Redesigning a nanobody against pseudoazurin

The starting design was a nanobody (VHH) modelled against pseudoazurin, a small copper-containing electron carrier from Alphaproteobacteria. Every structure and binding effect described here came from computation, not measurement.

Target sequence: MKYVIISFMSFMFTLAGFSAEIVIDMLNKRDDGQRMVYSKDVANIAVGDTIKWVPKDGGHNVEFIAGPSGFELPPKSYINKEVAIKFDIPGIYLYVCSPHSIMGMIGLVVVGDDISNKNSISGVDIGGKGSRKLKALLSNL

Starting nanobody: QVQLVESGGGLVQVGGSLRLSCVVSGSFDDDALMGWYRQAPGKRREMVADIFGDGDTDYAGSVKGRFTISRDNAKKTSYLQMNNVKPEDTGVYYCRLLDPFEYWGQGTQVTVSS

Predicted complex (target, then binder):
């Protein structure tokens, strides 16, 4: 990785050996009127990028429900806790807010443009508005 | 501080009807999720019905077509209309509020007798 940067000229020194960090807020209400919601429904990131979830509003957490083969589900985060996860395995990851998943508080991470595990993710039953939102989000991938 | 009080439980004959009420005291957001859950002896507490702030509803499969959840935000109240009740509907019924924290009532007993 580090040696890719130097060979291609000084034009693009901004990406040399660094991963990006993407911020997702945990919100009670988003500008589109959704309640109990993450600031992004789908985060498209590169392999090696980090997502940081920030509890802008209280009462929320991050619980991973499913991911690509090789991803071990971390323990669900405590309510109101900032969470940072680096993503090294390509594929689709499904996460929810544990208390609000039935209200539609879910999100997807797509790593490396890899949607090969879409069918596995579509088989997850969250319940309520969460299941309906999951179907809608997957249909646009 | 938020408190939930259920009422309307009691004895009802198979095939009969009963209406449960849950009054919320304290702060109440019109967009809160309100719901009804039940627990039969020796079983886990299970969802019966949910009503979202936009008026959408979800029901357990075992009660679809027989029970109706509704809400009156001005009265801070949710209702569960139980029609055509069956012996399997016997249990303690709890109301739930999610906004964004979870609150439960103390429960009201429903007993279906033949």
């Amino acid at each position: 990785m580090k040696y890719v940067i130097i060979s291609f000229m000084s034009f693009m020194f901004t990406l040399a050996g660094f991963s990006a960090e993407i911020v997702i807020d945990m919100l009670n209400k988003r500008d589109d009127g959704q309640r109990m919601v993450y600031s992004k429904d789908v985060a498209n990131i590169a392999v090696g990028d980090t997502i940081k979830w920030v509890p802008k509003d209280g009462g929320h957490n991050v619980e991973f429900i499913a991911g690509p083969s090789g991803f071990e589900l971390p323990p669900k985060s405590y309510i109101n806790k900032e969470v940072a996860i680096k993503f090294d395995i390509p594929g689709i990851y499904l996460y929810v807010c544990s208390p609000h998943s039935i209200m539609g508080m879910i999100g997807l991470v797509v790593v490396g443009d890899d949607i090969s595990n879409k069918n596995s993710i579509s088989g997850v039953d969250i319940g309520g508005k969460g299941s309906r939102k999951l179907k809608a989000l997957l249909s646009n991938l | 501080q938020v408190q939930l009080v259920e009422s309307g439980g009691g004895l009802v004959q198979v095939g009969g009807s009963l209406r449960l009420s849950c009054v919320v005291s304290g702060s109440f957001d019109d967009d809160a999720l309100m719901g009804w859950y039940r627990q039969a002896p020796g079983k886990r507490r299970e969802m019966v019905a949910d009503i979202f702030g936009d008026g959408d509803t979800d029901y357990a499969g075992s009660v679809k077509g027989r029970f109706t959840i509704s809400r009156d935000n001005a009265k801070k109240t949710s209702y569960l209309q139980m029609n055509n009740v069956k012996p399997e509907d016997t249990g303690v019924y709890y109301c739930r509020l999610l906004d964004p924290f979870e609150y439960w009532g103390q429960g009201t007993q429903v007993t279906v007798s033949s």

Numbering runs sequentially along each chain and does not follow an antibody scheme. Residues belong to the nanobody unless marked as the target's.

All three binding loops met a hydrophobic patch with a positively charged rim. In CDR1, Asp29 and Asp31 formed salt bridges with target Arg35, while Leu33 lay against target Ile102 and Met103. In CDR2, Phe52 covered the same pair and target Lys129, Asp54 and Asp56 paired with that lysine, and Asp58 paired with target Arg132. In CDR3, Leu98 rested on target Pro99, His100 and Met103, and Asp99 bridged to target Arg35. Pro100 touched target Met36 and made a backbone hydrogen bond to target His100, and Phe101 met target Gly59. This design was the first template, meaning the best design so far, on which each trial was built and against which it was judged.

1. Aspartate in place of Phe52, with alanine in place of Asp54, was predicted to be deleterious. The variant could not be placed reliably on the target. It lacked both the ring that had covered target Ile102, Met103 and Lys129 and an acid that had paired with that lysine, so either loss could have been responsible.

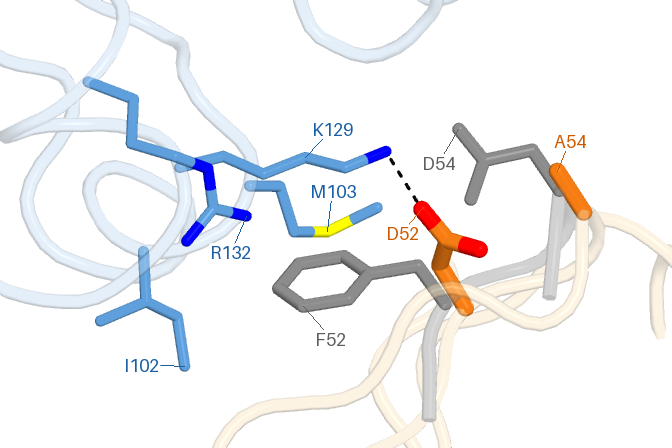
Aspartate in place of Phe52 and alanine in place of Asp54, with old side chains gray, new ones orange, and target Ile102, Met103, Lys129 and Arg132 blue. Only one of the repeated predictions is pictured each time, with dashes for its possible hydrogen bonds; the text follows the consensus of the predictions, so the two can differ.

2. Glutamate in place of Asp31 and glutamine in place of Asp58 were together predicted to be neutral. The salt bridges from these positions to target Arg35 and Arg132 disappeared, and Leu33 left target Ile102. New contacts, of Pro100 with target Asn28 and Phe101 with target Gly58, may have compensated. The template stayed unchanged.

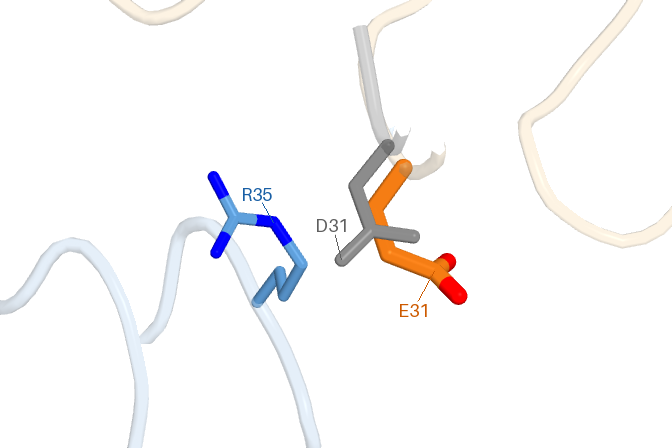
Glutamate in place of Asp31, beside target Arg35.

3. Glutamate in place of Asp29, with valine in place of Pro100, was predicted to be strongly beneficial. Glu29 leaned on target Arg35 without the former salt bridge. Val100 kept proline's contacts with target Met36 and His100, Asp99 gained a backbone hydrogen bond to that histidine, and Phe101 left target Gly59. Removing proline's rigid ring may have let CDR3 settle better, though neither replacement was tested alone. Both entered the template.

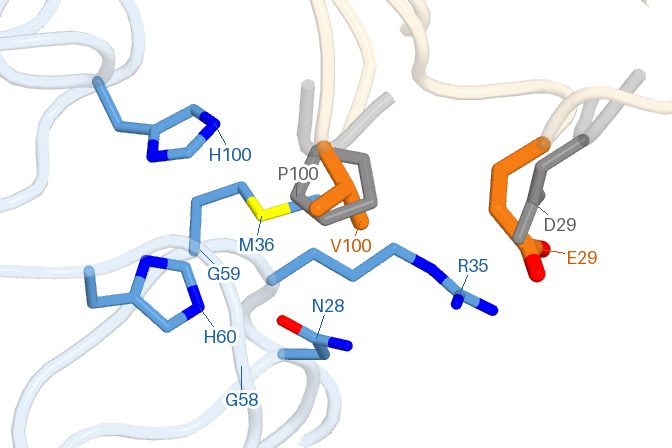
Valine in place of Pro100 and glutamate in place of Asp29, among target residues including Arg35, Met36 and His100.

4. Threonine in place of Asp99 was predicted to be strongly deleterious. The backbone hydrogen bond to target His100 survived, so the contacts did not explain the result. Losing a negative charge near a basic surface, or adding a branch next to the backbone, may have mattered.

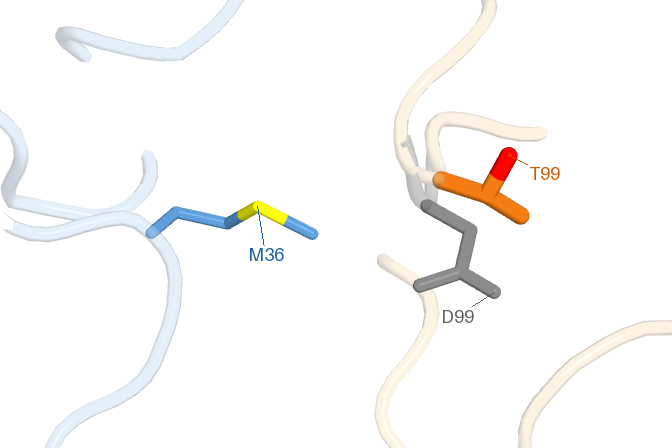
Threonine in place of Asp99, near target Met36.

5. For tyrosine in place of Asp31 and glycine in place of Ala32, the predicted effect was beneficial. Tyr31 gave up the salt bridge to target Arg35 but lay against both that residue and target Met36. An aromatic ring suits the long side chains of arginine and methionine, which may have helped. Position 32 made no lasting contact either way, and its share was unknown. Both replacements were carried forward.

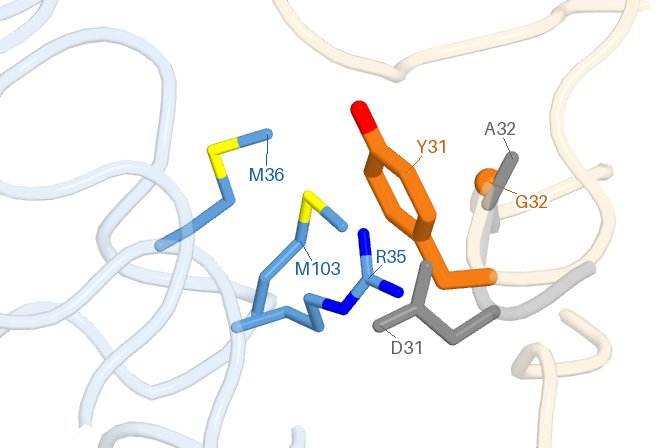
Tyrosine in place of Asp31 and glycine in place of Ala32, with target Arg35, Met36 and Met103.

6. Threonine in place of Tyr31, combined with glutamate in place of Leu98, was predicted to be strongly deleterious. No dependable binding arrangement emerged. The pair removed the ring beside target Arg35 and Met36 and put a charge where leucine had met target His100 and Met103, both plausible costs.

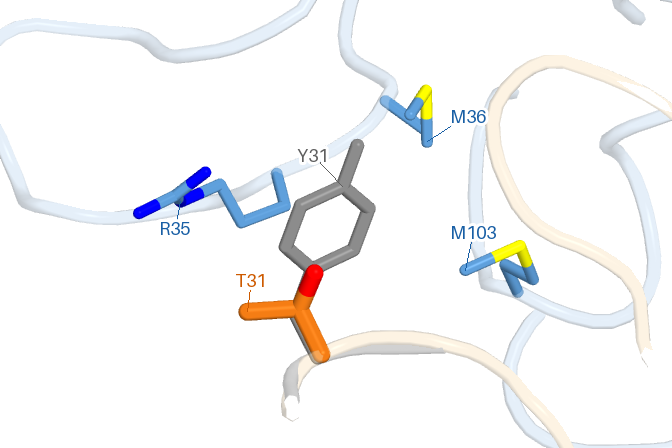
Threonine in place of Tyr31, overlaid on the template's pose, with target Arg35, Met36 and Met103.

7. With isoleucine in place of Leu33 and proline in place of Glu102, the predicted effect was strongly deleterious. Ile33 still touched target Ile102 and Met103, and nanobody position 102 had no stable contact before or after. The contacts gave no explanation, although either replacement might have altered a loop's shape.

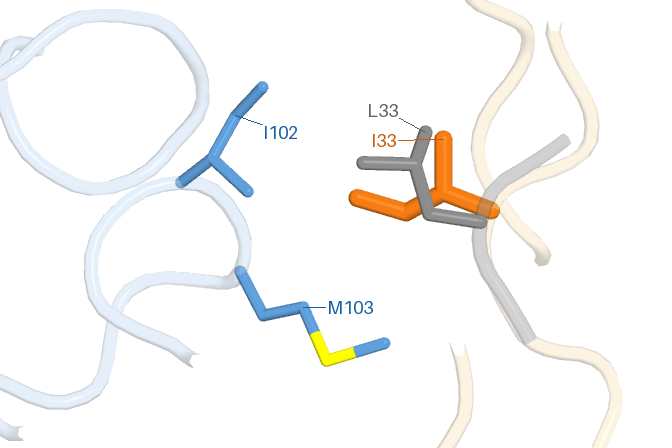
Isoleucine in place of Leu33, beside target Ile102 and Met103.

8. Serine in place of Val100 was predicted to be strongly deleterious. Serine kept the backbone hydrogen bond to target His100 and added a hydrogen bond to target Asn28, while Phe52 lost a contact with target Gly128. The extra polar bond apparently could not make up for valine's nonpolar bulk.

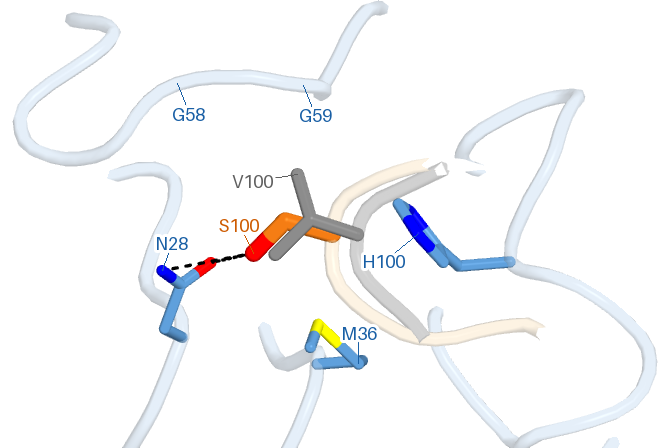
Serine in place of Val100, with target Asn28, Met36, Gly58, Gly59 and His100.

9. Lysine in place of Leu98 and alanine in place of Val100 were predicted to be strongly deleterious. Lys98 kept leucine's partners, added target Pro99 and Ile102, and hydrogen-bonded to that proline's backbone. Ala100 only grazed the surface and lost the bond to target His100, and Phe52 left target Gly128. Burying a positive charge, shrinking the valine, or both may have outweighed the new contacts.

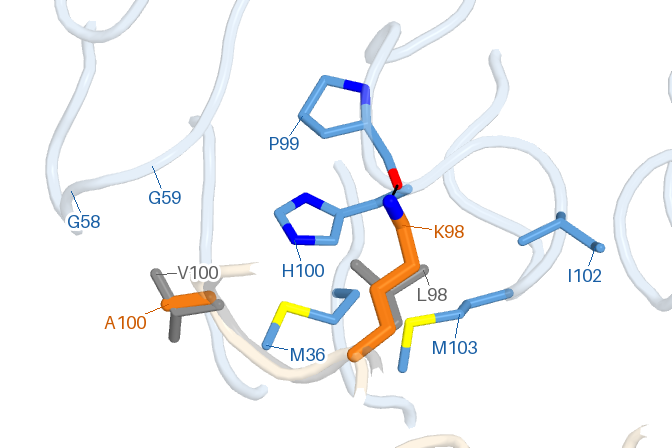
Lysine in place of Leu98 and alanine in place of Val100, among target residues including Met36, Pro99, His100 and Met103.

10. Tyrosine in place of Asp58, with leucine in place of Val100, was predicted to be strongly deleterious. The variant's position on the target was uncertain. Tyrosine could not reproduce the salt bridge to target Arg132, and leucine may have fitted poorly beside target His100, but the two effects could not be separated.

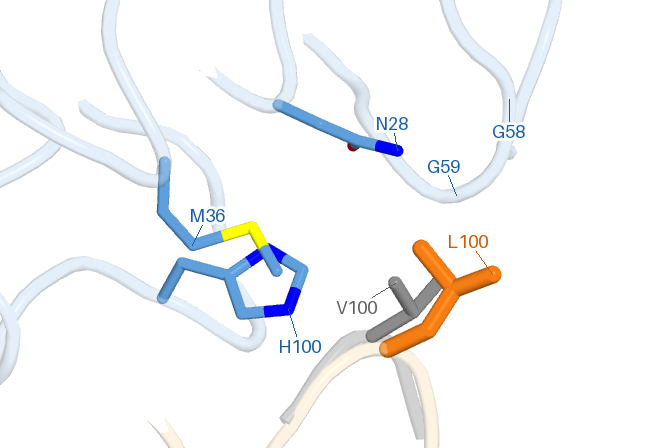
Leucine in place of Val100, with target Asn28, Met36, Gly58, Gly59 and His100.

11. Glutamate in place of Asp99 was predicted to be beneficial. The backbone hydrogen bond to target His100 remained, and Tyr31 now also reached target Met103. Given the threonine result, this position seemed to prefer an acid, and the longer one perhaps allowed a small shift in seating. Glu99 joined the template.

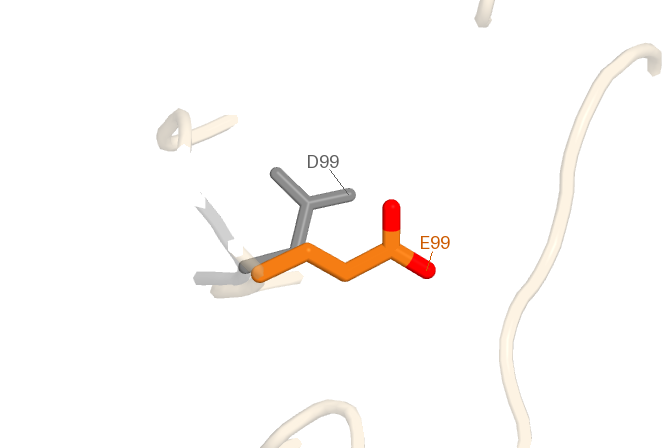
Glutamate in place of Asp99, with no target residue near enough to be shown.

12. The pairing of tyrosine in place of Asp58 with aspartate in place of Leu98 was predicted to be strongly deleterious. Modelling produced no trustworthy complex. The partner of target Arg132 was gone, and a charge again replaced the leucine beside target His100 and Met103. Either could have hurt.

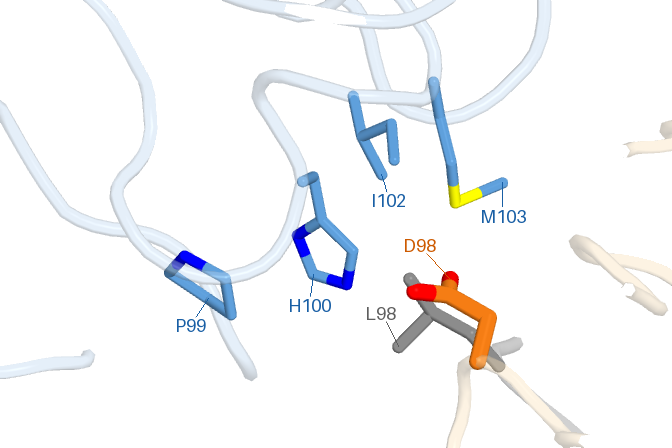
Aspartate in place of Leu98, with target Pro99, His100, Ile102 and Met103.

13. Aspartate in place of Tyr31 was predicted to be deleterious. It restored the salt bridge to target Arg35 but surrendered target Met36 and Met103. Because Gly32 stayed, this trial isolated the tyrosine, and suggested that its broad packing was worth more here than a charge pair.

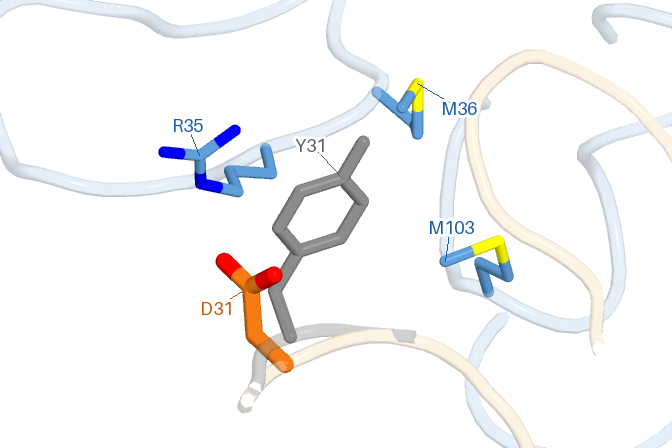
Aspartate in place of Tyr31, beside target Arg35, Met36 and Met103.

14. For methionine in place of Asp50 and isoleucine in place of Asp54, the predicted effect was deleterious. Met50 settled against target Ile102, which aspartate had only brushed, but Ile54 lost the salt bridge to target Lys129. Leu33, Phe52 and Asp56 also lost packing against target Met103, Ile102 and Lys129, respectively. One hydrophobic gain seemed too little to offset the disruption around it.

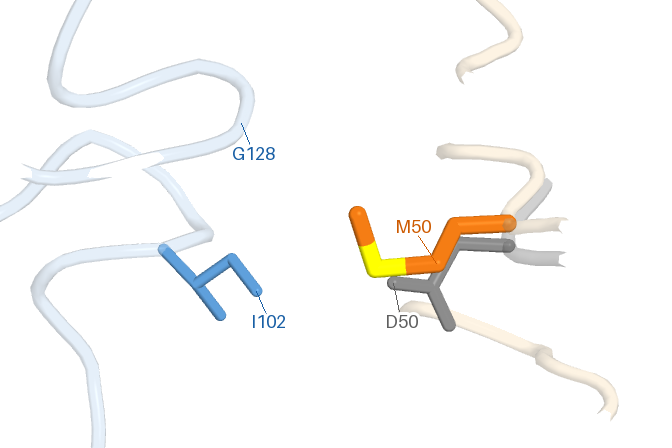
Methionine in place of Asp50, near target Ile102 and Gly128.

15. Tryptophan in place of Tyr31, alongside serine in place of Val100, was predicted to be strongly deleterious. Unchanged contacts offered no reason: Trp31 met target Arg35, Met36 and Met103, and Ser100 met target Met36 and His100. Serine had already been costly alone, so tryptophan's own effect remained open.

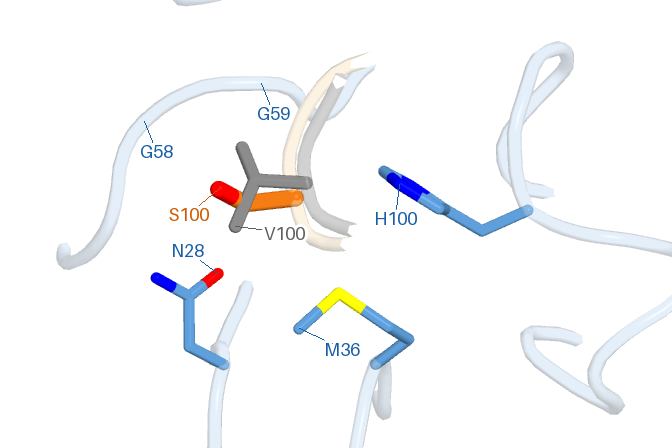
Serine in place of Val100, among target Asn28, Met36, Gly58, Gly59 and His100.

16. Tyrosine in place of Leu33 and glutamate in place of Asp58 were predicted to be strongly deleterious. Tyr33 stayed on target Ile102 and Met103, while Glu58 touched target Gly128 and no longer paired with target Arg132. Keeping the charge had not kept the salt bridge, though the bulkier ring may also have contributed.

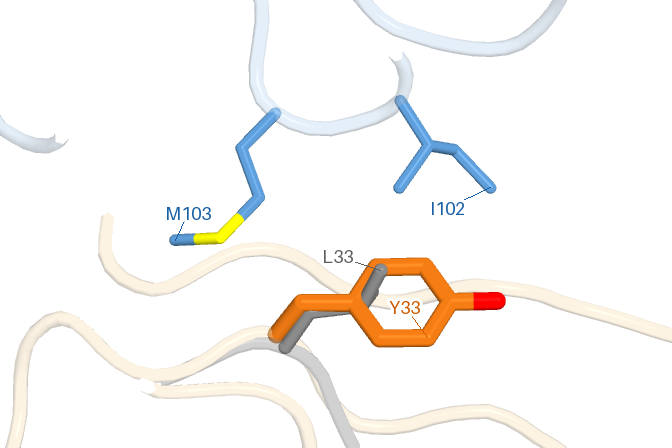
Tyrosine in place of Leu33, beside target Ile102 and Met103.

17. With isoleucine in place of Leu33 and tyrosine in place of Leu98, the predicted effect was strongly deleterious. The variant found no well-defined seat. Both leucines had rested on target Met103, so reshaping them together may have spoiled the fit at the hydrophobic center.

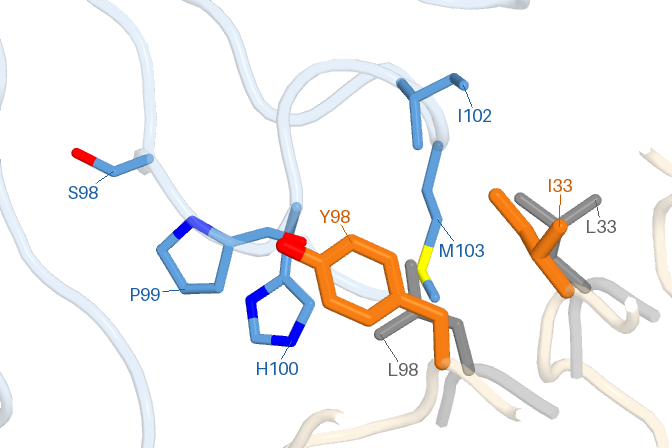
Tyrosine in place of Leu98 and isoleucine in place of Leu33, with target Ser98, Pro99, His100, Ile102 and Met103.

18. Isoleucine in place of Leu33, on its own, was predicted to be strongly deleterious. It retained contact with target Ile102 and Met103, but Phe52 came away from target Ile102 and Leu98 from target His100. The two side chains are isomers, so shape probably mattered beyond hydrophobicity. This replacement could also account for much of the loss in trials 7 and 17.

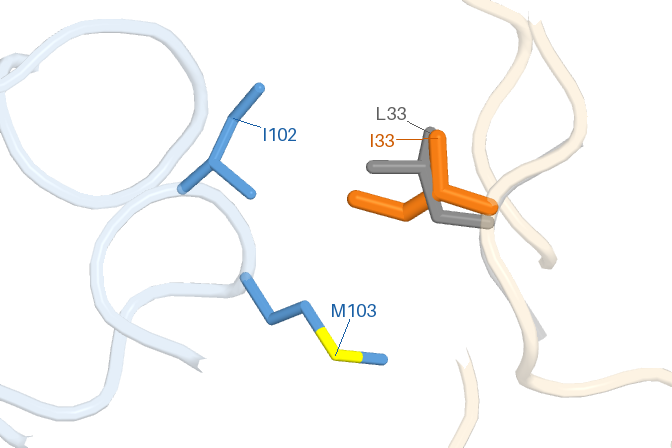
Isoleucine in place of Leu33, with target Ile102 and Met103.

The best design was the template left by trial 11, carrying Glu29, Tyr31, Gly32, Glu99 and Val100. It was predicted to be far better than the start, and its interface was modelled with confidence.

Final nanobody: QVQLVESGGGLVQVGGSLRLSCVVSGSFEDYGLMGWYRQAPGKRREMVADIFGDGDTDYAGSVKGRFTISRDNAKKTSYLQMNNVKPEDTGVYYCRLLEVFEYWGQGTQVTVSS

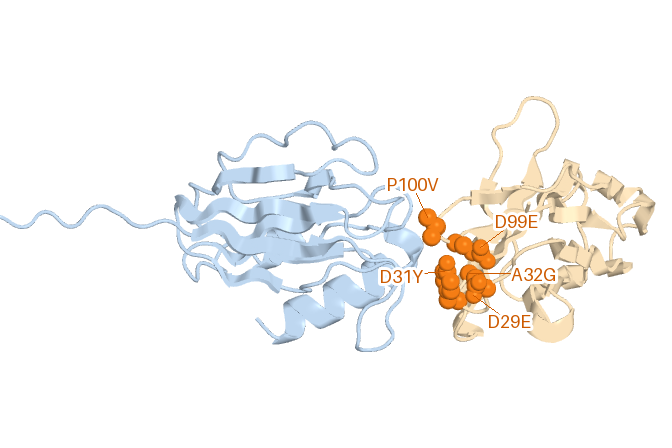
The final complex, with the target pale blue, the nanobody pale orange, and side chains that differ from the start as orange spheres.

Overall, the predictions favored a closely fitted hydrophobic center, with Leu33, Phe52 and Leu98 over target His100, Ile102 and Met103. Beside it they favored tyrosine at 31, spanning target Arg35, Met36 and Met103. In CDR3 they preferred an acid at 99, glutamate above aspartate, and a compact nonpolar valine at 100, both making backbone hydrogen bonds to target His100. Aspartates at 54, 56 and 58 matched target Lys129 and Arg132, although none was tested alone.

The clearest things to avoid, from single replacements, were isoleucine at 33, threonine at 99, serine at 100 and, less severely, aspartate at 31. Paired replacements argued more tentatively against charged or aromatic residues at 98, and against removing Phe52 or Asp54. On this surface, the predictions favored preserving the nonpolar fit over trading it for an extra hydrogen bond or salt bridge.